Designing a minibinder for a DUF3343 domain-containing protein

The target, a DUF3343 domain-containing protein from the TACK group: MERGLIIFGHVKDAFKAEKVLKASGFQIELTLPPKDVVKGCDLAISFNLNERPAVERALMENGVQYSNIVDSVKVSTKPLDMVKKFDYGDSIMFRCGSMKITIDKCDGTILNISGGGCPDVPYLFLQLVGKKIFEAKNPTTIGYSLCAYSLGKAFEEALKFYENFNRWNSSS

The starting binder: QKMSKEELIFILEYLLDGPDDDDEELERKMFELMKENKDFLEFLKEKSNEMSIEEFANFLYDYYEENQ

Backbone model:
């Protein structure tokens, strides 16, 4: 089964494409493309190459911009939304790619954000650290980089964790 | 109270170019410095609220260069 890669000039377009294509029933993955095919954005979407005309039509009909579509050559891509957990006892850290978010288990306070090196990361740190995870905005609504997307995935897992943890502790 | 120049540079470098790997000693040091220097972090937060995300990135980089 041959895969194609859709390459985006802006991270926001990759997010919109993912939403549109999943809603239309295509089997796609948001991925990190090989460096030799990347132009500006570090995100790509992998899709079934046999479905290329239908994918292109769905993007066009929904106004989704992209830079290029290429055949997957020797795709060495990773799922971008894999989140790892590191439980420190009173706090827990969630990592997606290079981005990390740490929360207080009991009260949901965002204790730290680290990693990445993208230009928007210092802003994200200062806007989010100190806020409660359940009151904070998702980083993808604030930033614009791959770091913001990765942090958003870690943020979503941290919020889910807090809601489960809080449910048990509050009800008990 | 008054943050040393070395501590200031560490905080600024951490914010601008944080580590990609899991360097637990760097993370712990930053966490302790944040606790000890809450007034400085609040100053930066107030600046971030006064400008766009792009303007803040430039502000922070200029601030780092001025304090080296």
């Amino acid at each position: 089964m041959e895969r194609g890669l859709i390459i985006f000039g802006h991270v926001k377009d990759a997010f919109k494409a993912e939403k549109v294509l999943k809603a239309s029933g295509f089997q796609i993955e948001l991925t990190l493309p090989p460096k030799d095919v990347v132009k500006g954005c570090d995100l790509a979407i992998s899709f079934n190459l046999n479905e290329r005309p239908a994918v292109e039509r769905a993007l066009m009909e929904n106004g989704v911009q992209y830079s290029n579509i290429v055949d997957s050559v020797k795709v060495s891509t990773k799922p971008l939304d894999m989140v790892k957990k590191f439980d420190y006892g009173d706090s827990i850290m969630f990592r997606c790619g290079s981005m990390k978010i740490t929360i207080d288990k009991c009260d949901g306070t965002i204790l730290n954000i680290s990693g990445g090196g993208c230009p928007d990361v210092p802003y994200l740190f200062l806007q989010l650290v100190g806020k409660k995870i359940f009151e904070a905005k998702n980083p993808t609504t604030i930033g614009y980089s791959l770091c913001a997307y990765s942090l958003g995935k870690a943020f979503e897992e941290a919020l889910k964790f807090y809601e489960n943890f809080n449910r048990w502790n509050s009800s008990s | 109270q008054k943050m040393s120049k070395e501590e200031l540079i560490f905080i600024l470098e951490y914010l601008l170019d944080g580590p990609d790997d899991d360097d637990e000693e760097l993370e712990r040091k930053m966490f302790e410095l944040m606790k000890e220097n809450k007034d400085f972090l609040e100053f930066l937060k107030e600046k971030s609220n006064e400008m766009s995300i792009e303007e803040f990135a430039n502000f922070l980089y200029d601030y780092y260069e001025e304090n080296q």

Every structure and binding verdict here is computed rather than measured.

1. Q: Phenylalanine in place of the binder's Leu16, arginine in place of Ser48 and proline in place of Glu54 give a better predicted binder: agree or disagree? A: Disagree; it is predicted to bind worse, so the starting design remains the running best. Phe16 in helix 1 meets target Pro122, Arg48 in helix 3 keeps serine's partners, and Pro54 in helix 4 stays marginal. The binder loses its salt bridge from Asp22 to target Lys100 and its hydrogen bond from Asn49 to target Gln127, but no single substitution can be blamed.

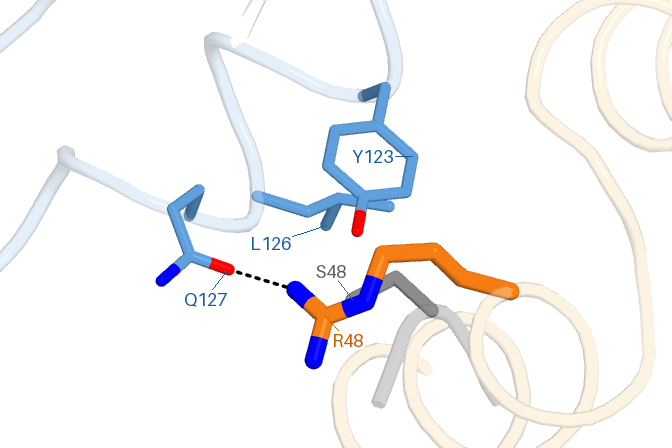
Arginine in place of Ser48 near target Tyr123, Leu126 and Gln127, with the old side chain gray, the new one orange and target residues blue. These views use one predicted model apiece and draw its polar contacts as dashes; the description keeps to bonds found in a majority of the models.

2. Q: What is the call on tyrosine in place of the binder's Leu44: keep, cut or indifferent? A: Cut; predicted binding worsens greatly. This helix 3 leucine rests against target Leu126, and with tyrosine the binder cannot be placed reliably. A larger, polar-tipped ring may not fit this hydrophobic spot.

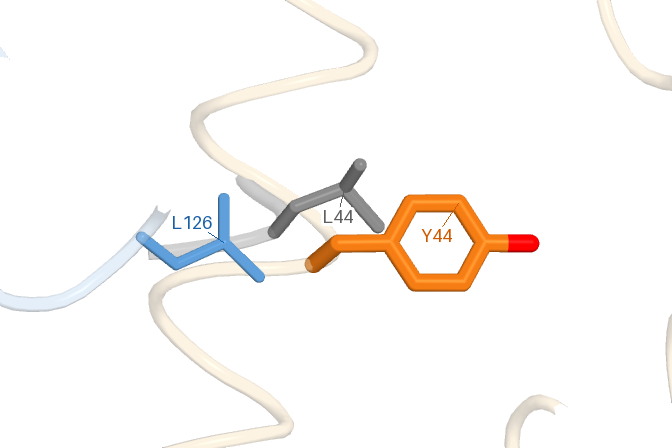
Tyrosine in place of Leu44 beside target Leu126.

3. Q: For tighter binding, is it worth synthesizing a binder with threonine in place of Leu15, leucine in place of Asn49 and leucine in place of Ile53? A: No, it is predicted to bind far worse. The original residues contact target Phe125, Gln127 and the Asp120, Tyr123 and Tyr144 patch, respectively. The new design has no dependable binding mode, and the three effects cannot be separated.

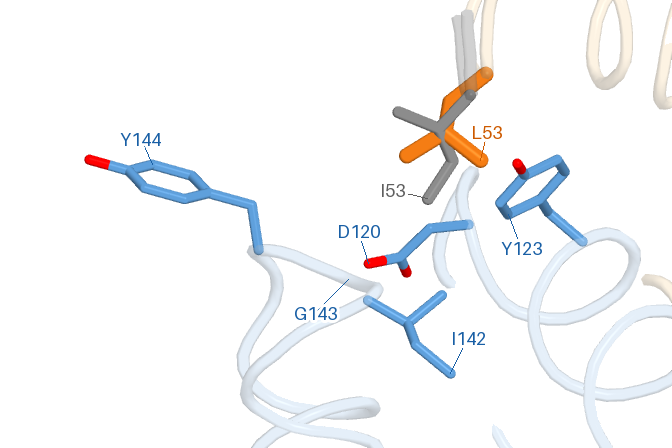
Leucine in place of Ile53 among target Asp120, Tyr123 and Tyr144.

4. Q: With tyrosine in place of its Leu15, is the binder predicted to hold more tightly than the running best? A: No, less tightly. Leucine in helix 1 lies against target Phe125. Tyrosine also reaches target Pro122, but the binder shifts and its Asp22 loses the salt bridge to target Lys100. The ring's bulk may force that move.

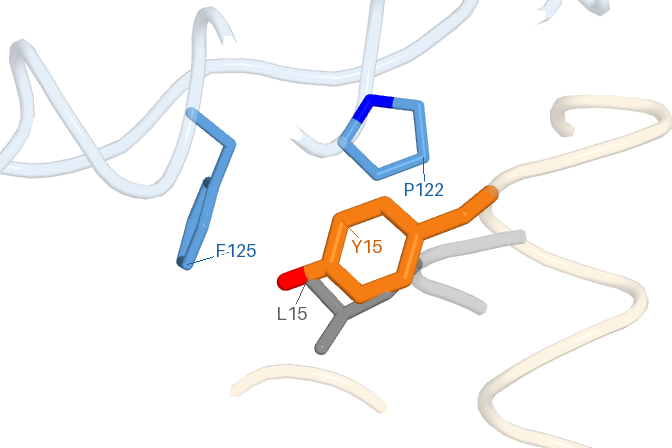
Tyrosine in place of Leu15 near target Pro122 and Phe125.

5. Q: Would I regret ordering methionine in place of the binder's Phe31? A: No, predicted binding improves greatly, and this becomes the running best. Methionine in helix 2 keeps phenylalanine's contact with target Leu111 and adds Asn112. Binder Glu27 gains a hydrogen bond to target Tyr88 and packing with Thr102 and Asn112, though binder Asp22 loses its bridge to target Lys100. A flexible chain plausibly lets this helix settle better than a rigid ring does.

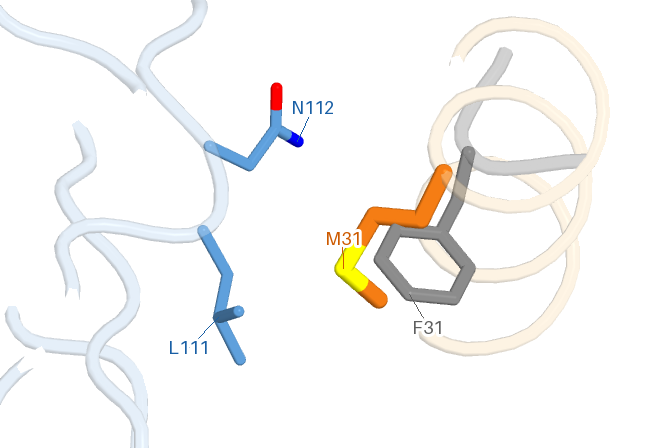
Methionine in place of Phe31 beside target Leu111 and Asn112.

6. Q: If I put proline in place of the binder's Ile53, does predicted binding go down? A: No, it holds about steady, and the running best stands. Both residues nestle against target Asp120, Tyr123 and Tyr144. Proline is also nonpolar, and its backbone restriction is probably tolerable this early in helix 4.

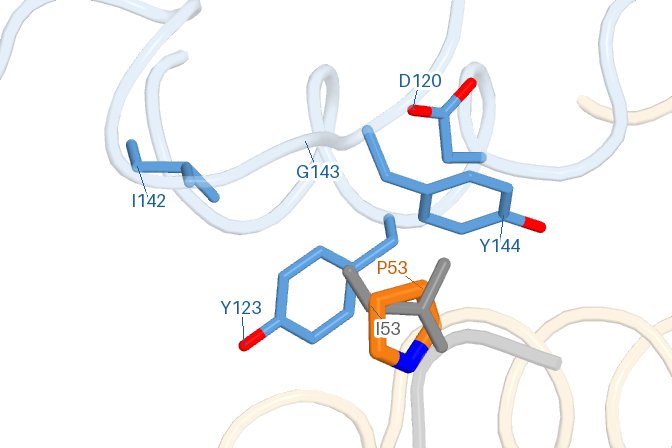
Proline in place of Ile53 among target Asp120, Tyr123 and Tyr144.

7. Q: Glutamine in place of the binder's Glu54 beats the running best: agree or disagree? A: Disagree; predicted binding is about equal, so glutamate stays. Its contact from helix 4 to target Tyr144 fades to a graze with glutamine, suggesting that neither this contact nor the charge matters much here.

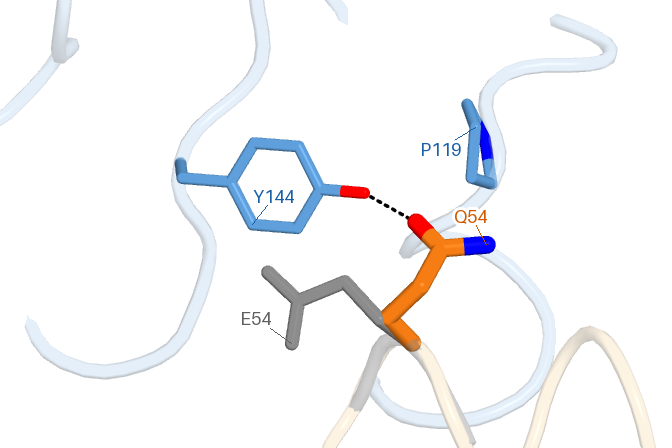
Glutamine in place of Glu54 near target Pro119 and Tyr144.

8. Q: Keep, cut or indifferent on proline in place of the binder's Asn49? A: Cut; predicted binding falls sharply. Asparagine in helix 3 hydrogen-bonds to target Gln127, whereas proline only brushes Gln127 and Tyr123. It has no polar side chain to make that bond and may also distort the helix.

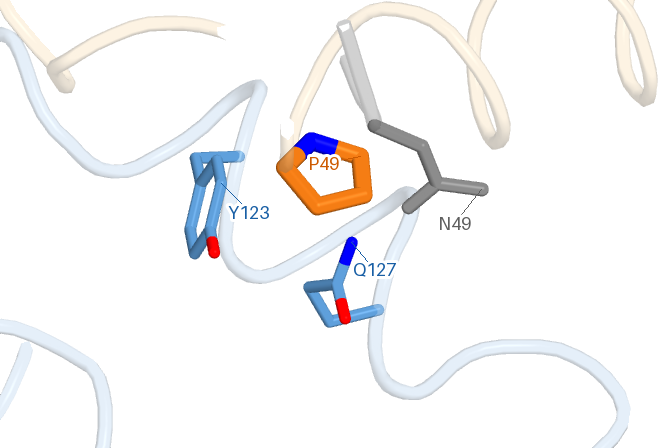
Proline in place of Asn49 near target Tyr123 and Gln127.

9. Q: Is a binder with lysine in place of Leu15, alanine in place of Leu41 and phenylalanine in place of Leu44 worth making? A: No, it is expected to bind far worse. Leu15 covers target Phe125, while Leu44 and, marginally, Leu41 meet target Leu126. No trustworthy placement emerges for the new design. Added charge, lost bulk or an oversized ring could each upset this hydrophobic surface.

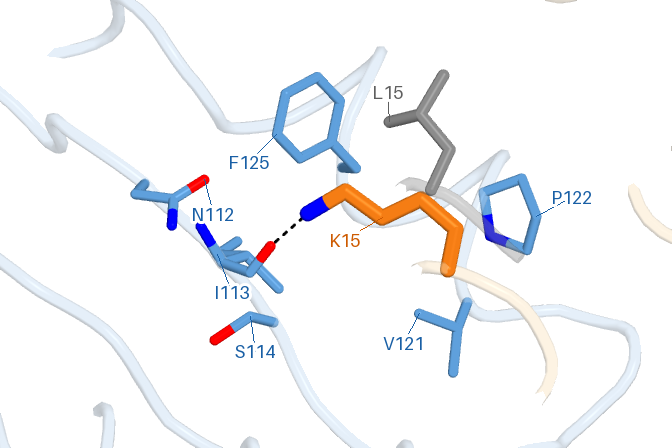
Lysine in place of Leu15 near target Val121, Pro122 and Phe125.

10. Q: Does asparagine in place of the binder's Tyr14 tighten predicted binding? A: No, it is about as tight, and tyrosine stays. This helix 1 ring hydrogen-bonds to target Asn112 and lies against Ser114, while asparagine makes no lasting contact. New packing of binder Glu27 with target Tyr88, and binder Met34 with target Asn112, may compensate.

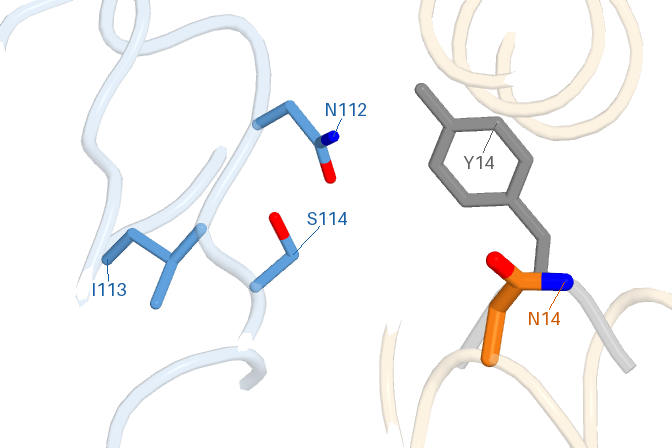
Asparagine in place of Tyr14 near target Asn112 and Ser114.

11. Q: Is proline in place of the binder's Asp21 an order I would regret? A: Probably; predicted binding gets worse. This loop position keeps its backbone hydrogen bond to target Lys100 and gains packing with Arg95 and Ser98. However, binder Pro19 loses its own backbone bond to that lysine, and binder Asp22 leaves target Phe86. Stiffening the loop may cost more than the new contacts return.

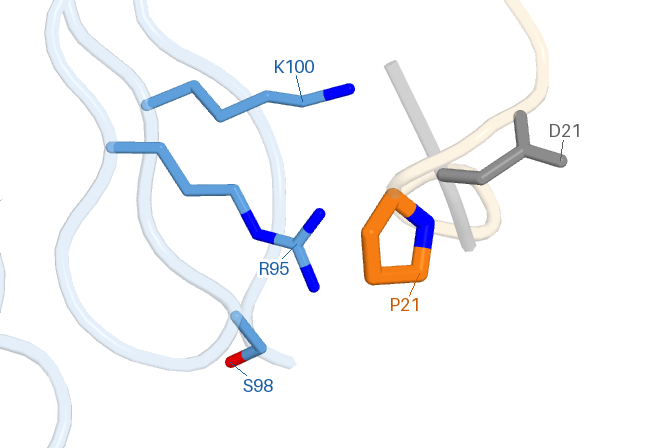
Proline in place of Asp21 near target Arg95, Ser98 and Lys100.

12. Q: If lysine goes in place of the binder's Glu27, does predicted binding drop? A: Yes, steeply. From helix 2, glutamate hydrogen-bonds to target Tyr88, Thr102 and Asn112. Lysine merely touches Asn112, and binder Asp22 loses its salt bridge to target Arg95. A positive charge probably suits this region poorly, with target Lys100 nearby.

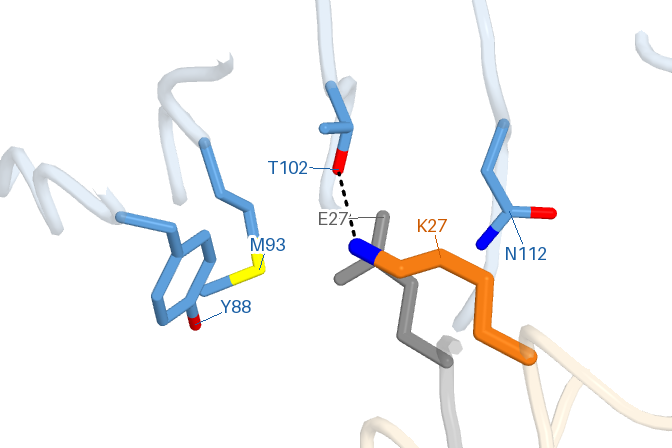
Lysine in place of Glu27 among target Tyr88, Thr102 and Asn112.

13. Q: Valine in place of the binder's Glu27 improves on the running best: agree or disagree? A: Disagree; it is predicted to bind far worse. Valine touches target Asn112 but makes none of glutamate's hydrogen bonds, and binder Met31 loses contact with that asparagine. Since a neutral residue also fares badly, the missing carboxylate likely matters beyond any repulsion of lysine.

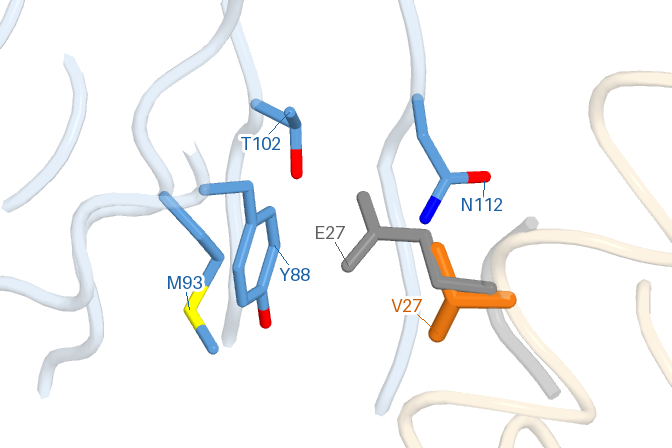
Valine in place of Glu27 among target Tyr88, Thr102 and Asn112.

14. Q: What about histidine in place of the binder's Ala57: keep, cut or indifferent? A: Keep; predicted binding improves, making this the running best. Both residues sit in helix 4 against target Pro119, but a ring can offer it more surface. Binder Glu54 also gains a hydrogen bond to target Tyr144, and binder Glu27 now packs with target Tyr88.

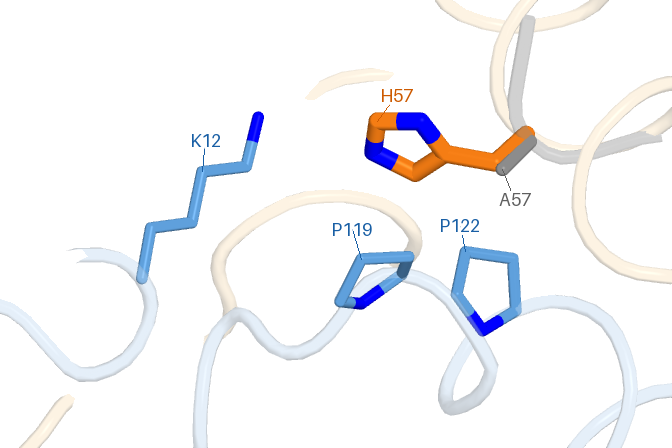
Histidine in place of Ala57 near target Pro119 and Pro122.

15. Q: Is a binder with isoleucine in place of Glu24, aspartate in place of Glu27 and glutamine in place of Met34 worth synthesizing? A: Likely yes; it is predicted to bind better, and all three helix 2 substitutions enter the running best. Ile24 keeps the contact with target Tyr88. Asp27 retains the negative charge but switches partners, forming a salt bridge with target Lys100 and a hydrogen bond with Ser114. Gln34 still covers target Phe125, and its amide adds hydrogen bonds to Asn112 and the Leu111 backbone. The credit belongs to the set.

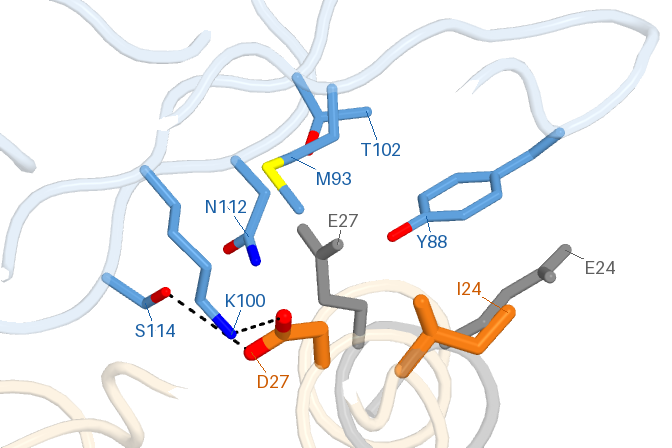
Aspartate in place of Glu27 and isoleucine in place of Glu24 near target Tyr88, Lys100 and Ser114.

16. Q: With tryptophan in place of Asp22, leucine in place of Met31 and phenylalanine in place of Leu44, is the binder predicted to grip more tightly? A: No, far less tightly. In the loop, Trp22 gives up aspartate's salt bridge to target Arg95 and contact with Phe86. Leu31 adds contact with target Leu111, and Phe44 still meets target Leu126. The lost bridge is one suspect and the ring at 44 another, but neither is isolated.

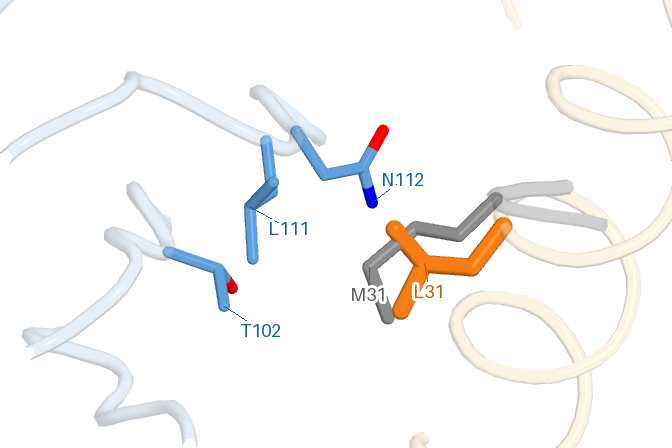
Leucine in place of Met31 near target Thr102, Leu111 and Asn112.

17. Q: Would I regret glutamate in place of the binder's Leu15? A: Probably; predicted binding gets much worse. Leucine lies against target Phe125 and Leu126. With glutamate the binder shifts, and the residue instead pairs with target Lys100 and bonds to the Gly115 backbone. These polar contacts apparently cannot replace the hydrophobic packing.

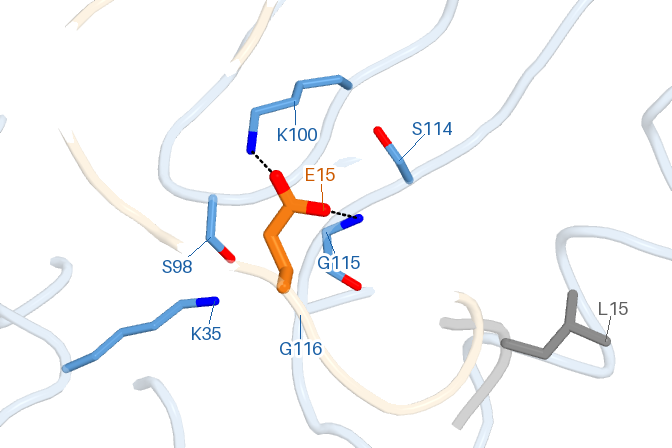
Glutamate in place of Leu15 near target Lys100, Ser114 and Gly115, with the old binder laid onto the new pose.

18. Q: If I introduce aspartate in place of the binder's Tyr14, does predicted binding go down? A: Yes, a long way. The residue leaves target Asn112 and Ser114 for Met82 and a salt bridge with Lys84. Binder Leu15 loses target Leu126, and binder Asp21 loses its backbone bond to target Lys100. The charge may favor a different, poorer arrangement.

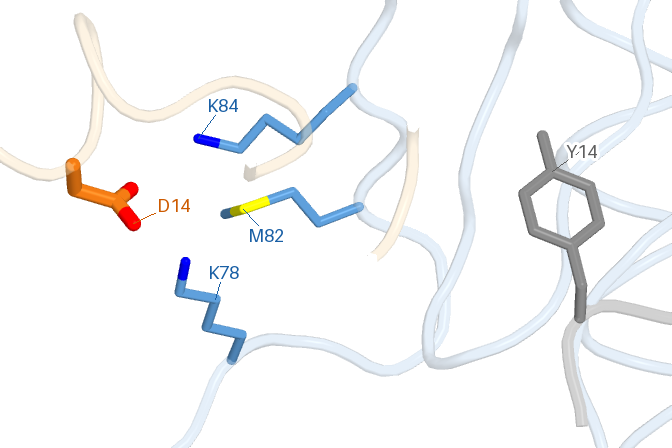
Aspartate in place of Tyr14 near target Met82 and Lys84, with the old binder laid onto the new pose.

19. Q: Leucine in place of the binder's Tyr14 makes a better binder: agree or disagree? A: Disagree; it is predicted to bind worse, so tyrosine stays. Leucine holds neither target Asn112 nor Ser114, and binder Asp27 loses its bridge to target Lys100. Asparagine shed the ring's contacts harmlessly in an earlier running best, so that loss alone does not explain the result.

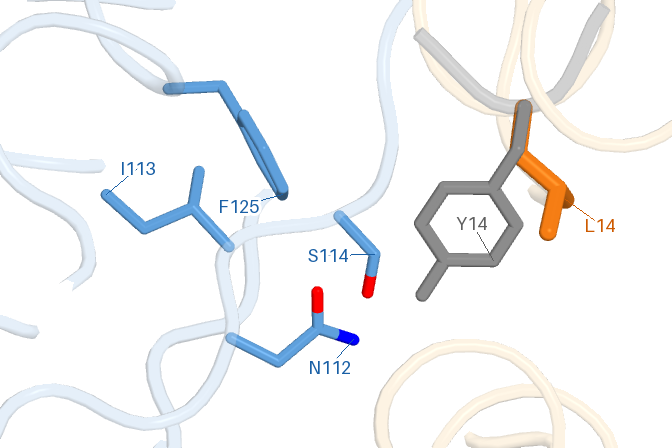
Leucine in place of Tyr14 near target Asn112, Ser114 and Phe125.

The best overall is design 15, which carries Ile24, Asp27, Met31, Gln34 and His57. It has a confidently modelled interface and is predicted to bind far better than the starting binder.

Its sequence: QKMSKEELIFILEYLLDGPDDDDIELDRKMMELQKENKDFLEFLKEKSNEMSIEEFHNFLYDYYEENQ

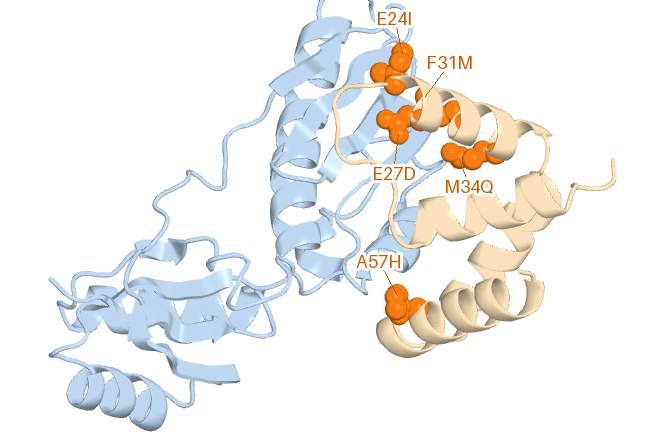
The final complex, with the target pale blue, the binder pale orange and side chains that differ from the start as orange spheres.

For this target, the predictions favor a hydrophobic center with polar contacts around it. Binder Leu15 and Leu44 cover target Phe125 and Leu126, joined by binder Phe56 and Leu60, which were never varied, around target Pro122. Binder position 53 accepts isoleucine or proline against target Tyr123 and Tyr144, and histidine is preferred to alanine at 57, beside target Pro119.

Along the target's strands, they favor methionine over phenylalanine at binder position 31 and an acidic residue at 27, with Asp27, Ile24 and Gln34 supported as a group. They also favor keeping binder Tyr14 by target Asn112, binder Asp22 by target Arg95 and binder Asn49 by target Gln127. They disfavor charge or extra bulk at binder position 15, aromatic rings at 44, lysine or valine at 27, aspartate or leucine at 14, and proline at 21 or 49.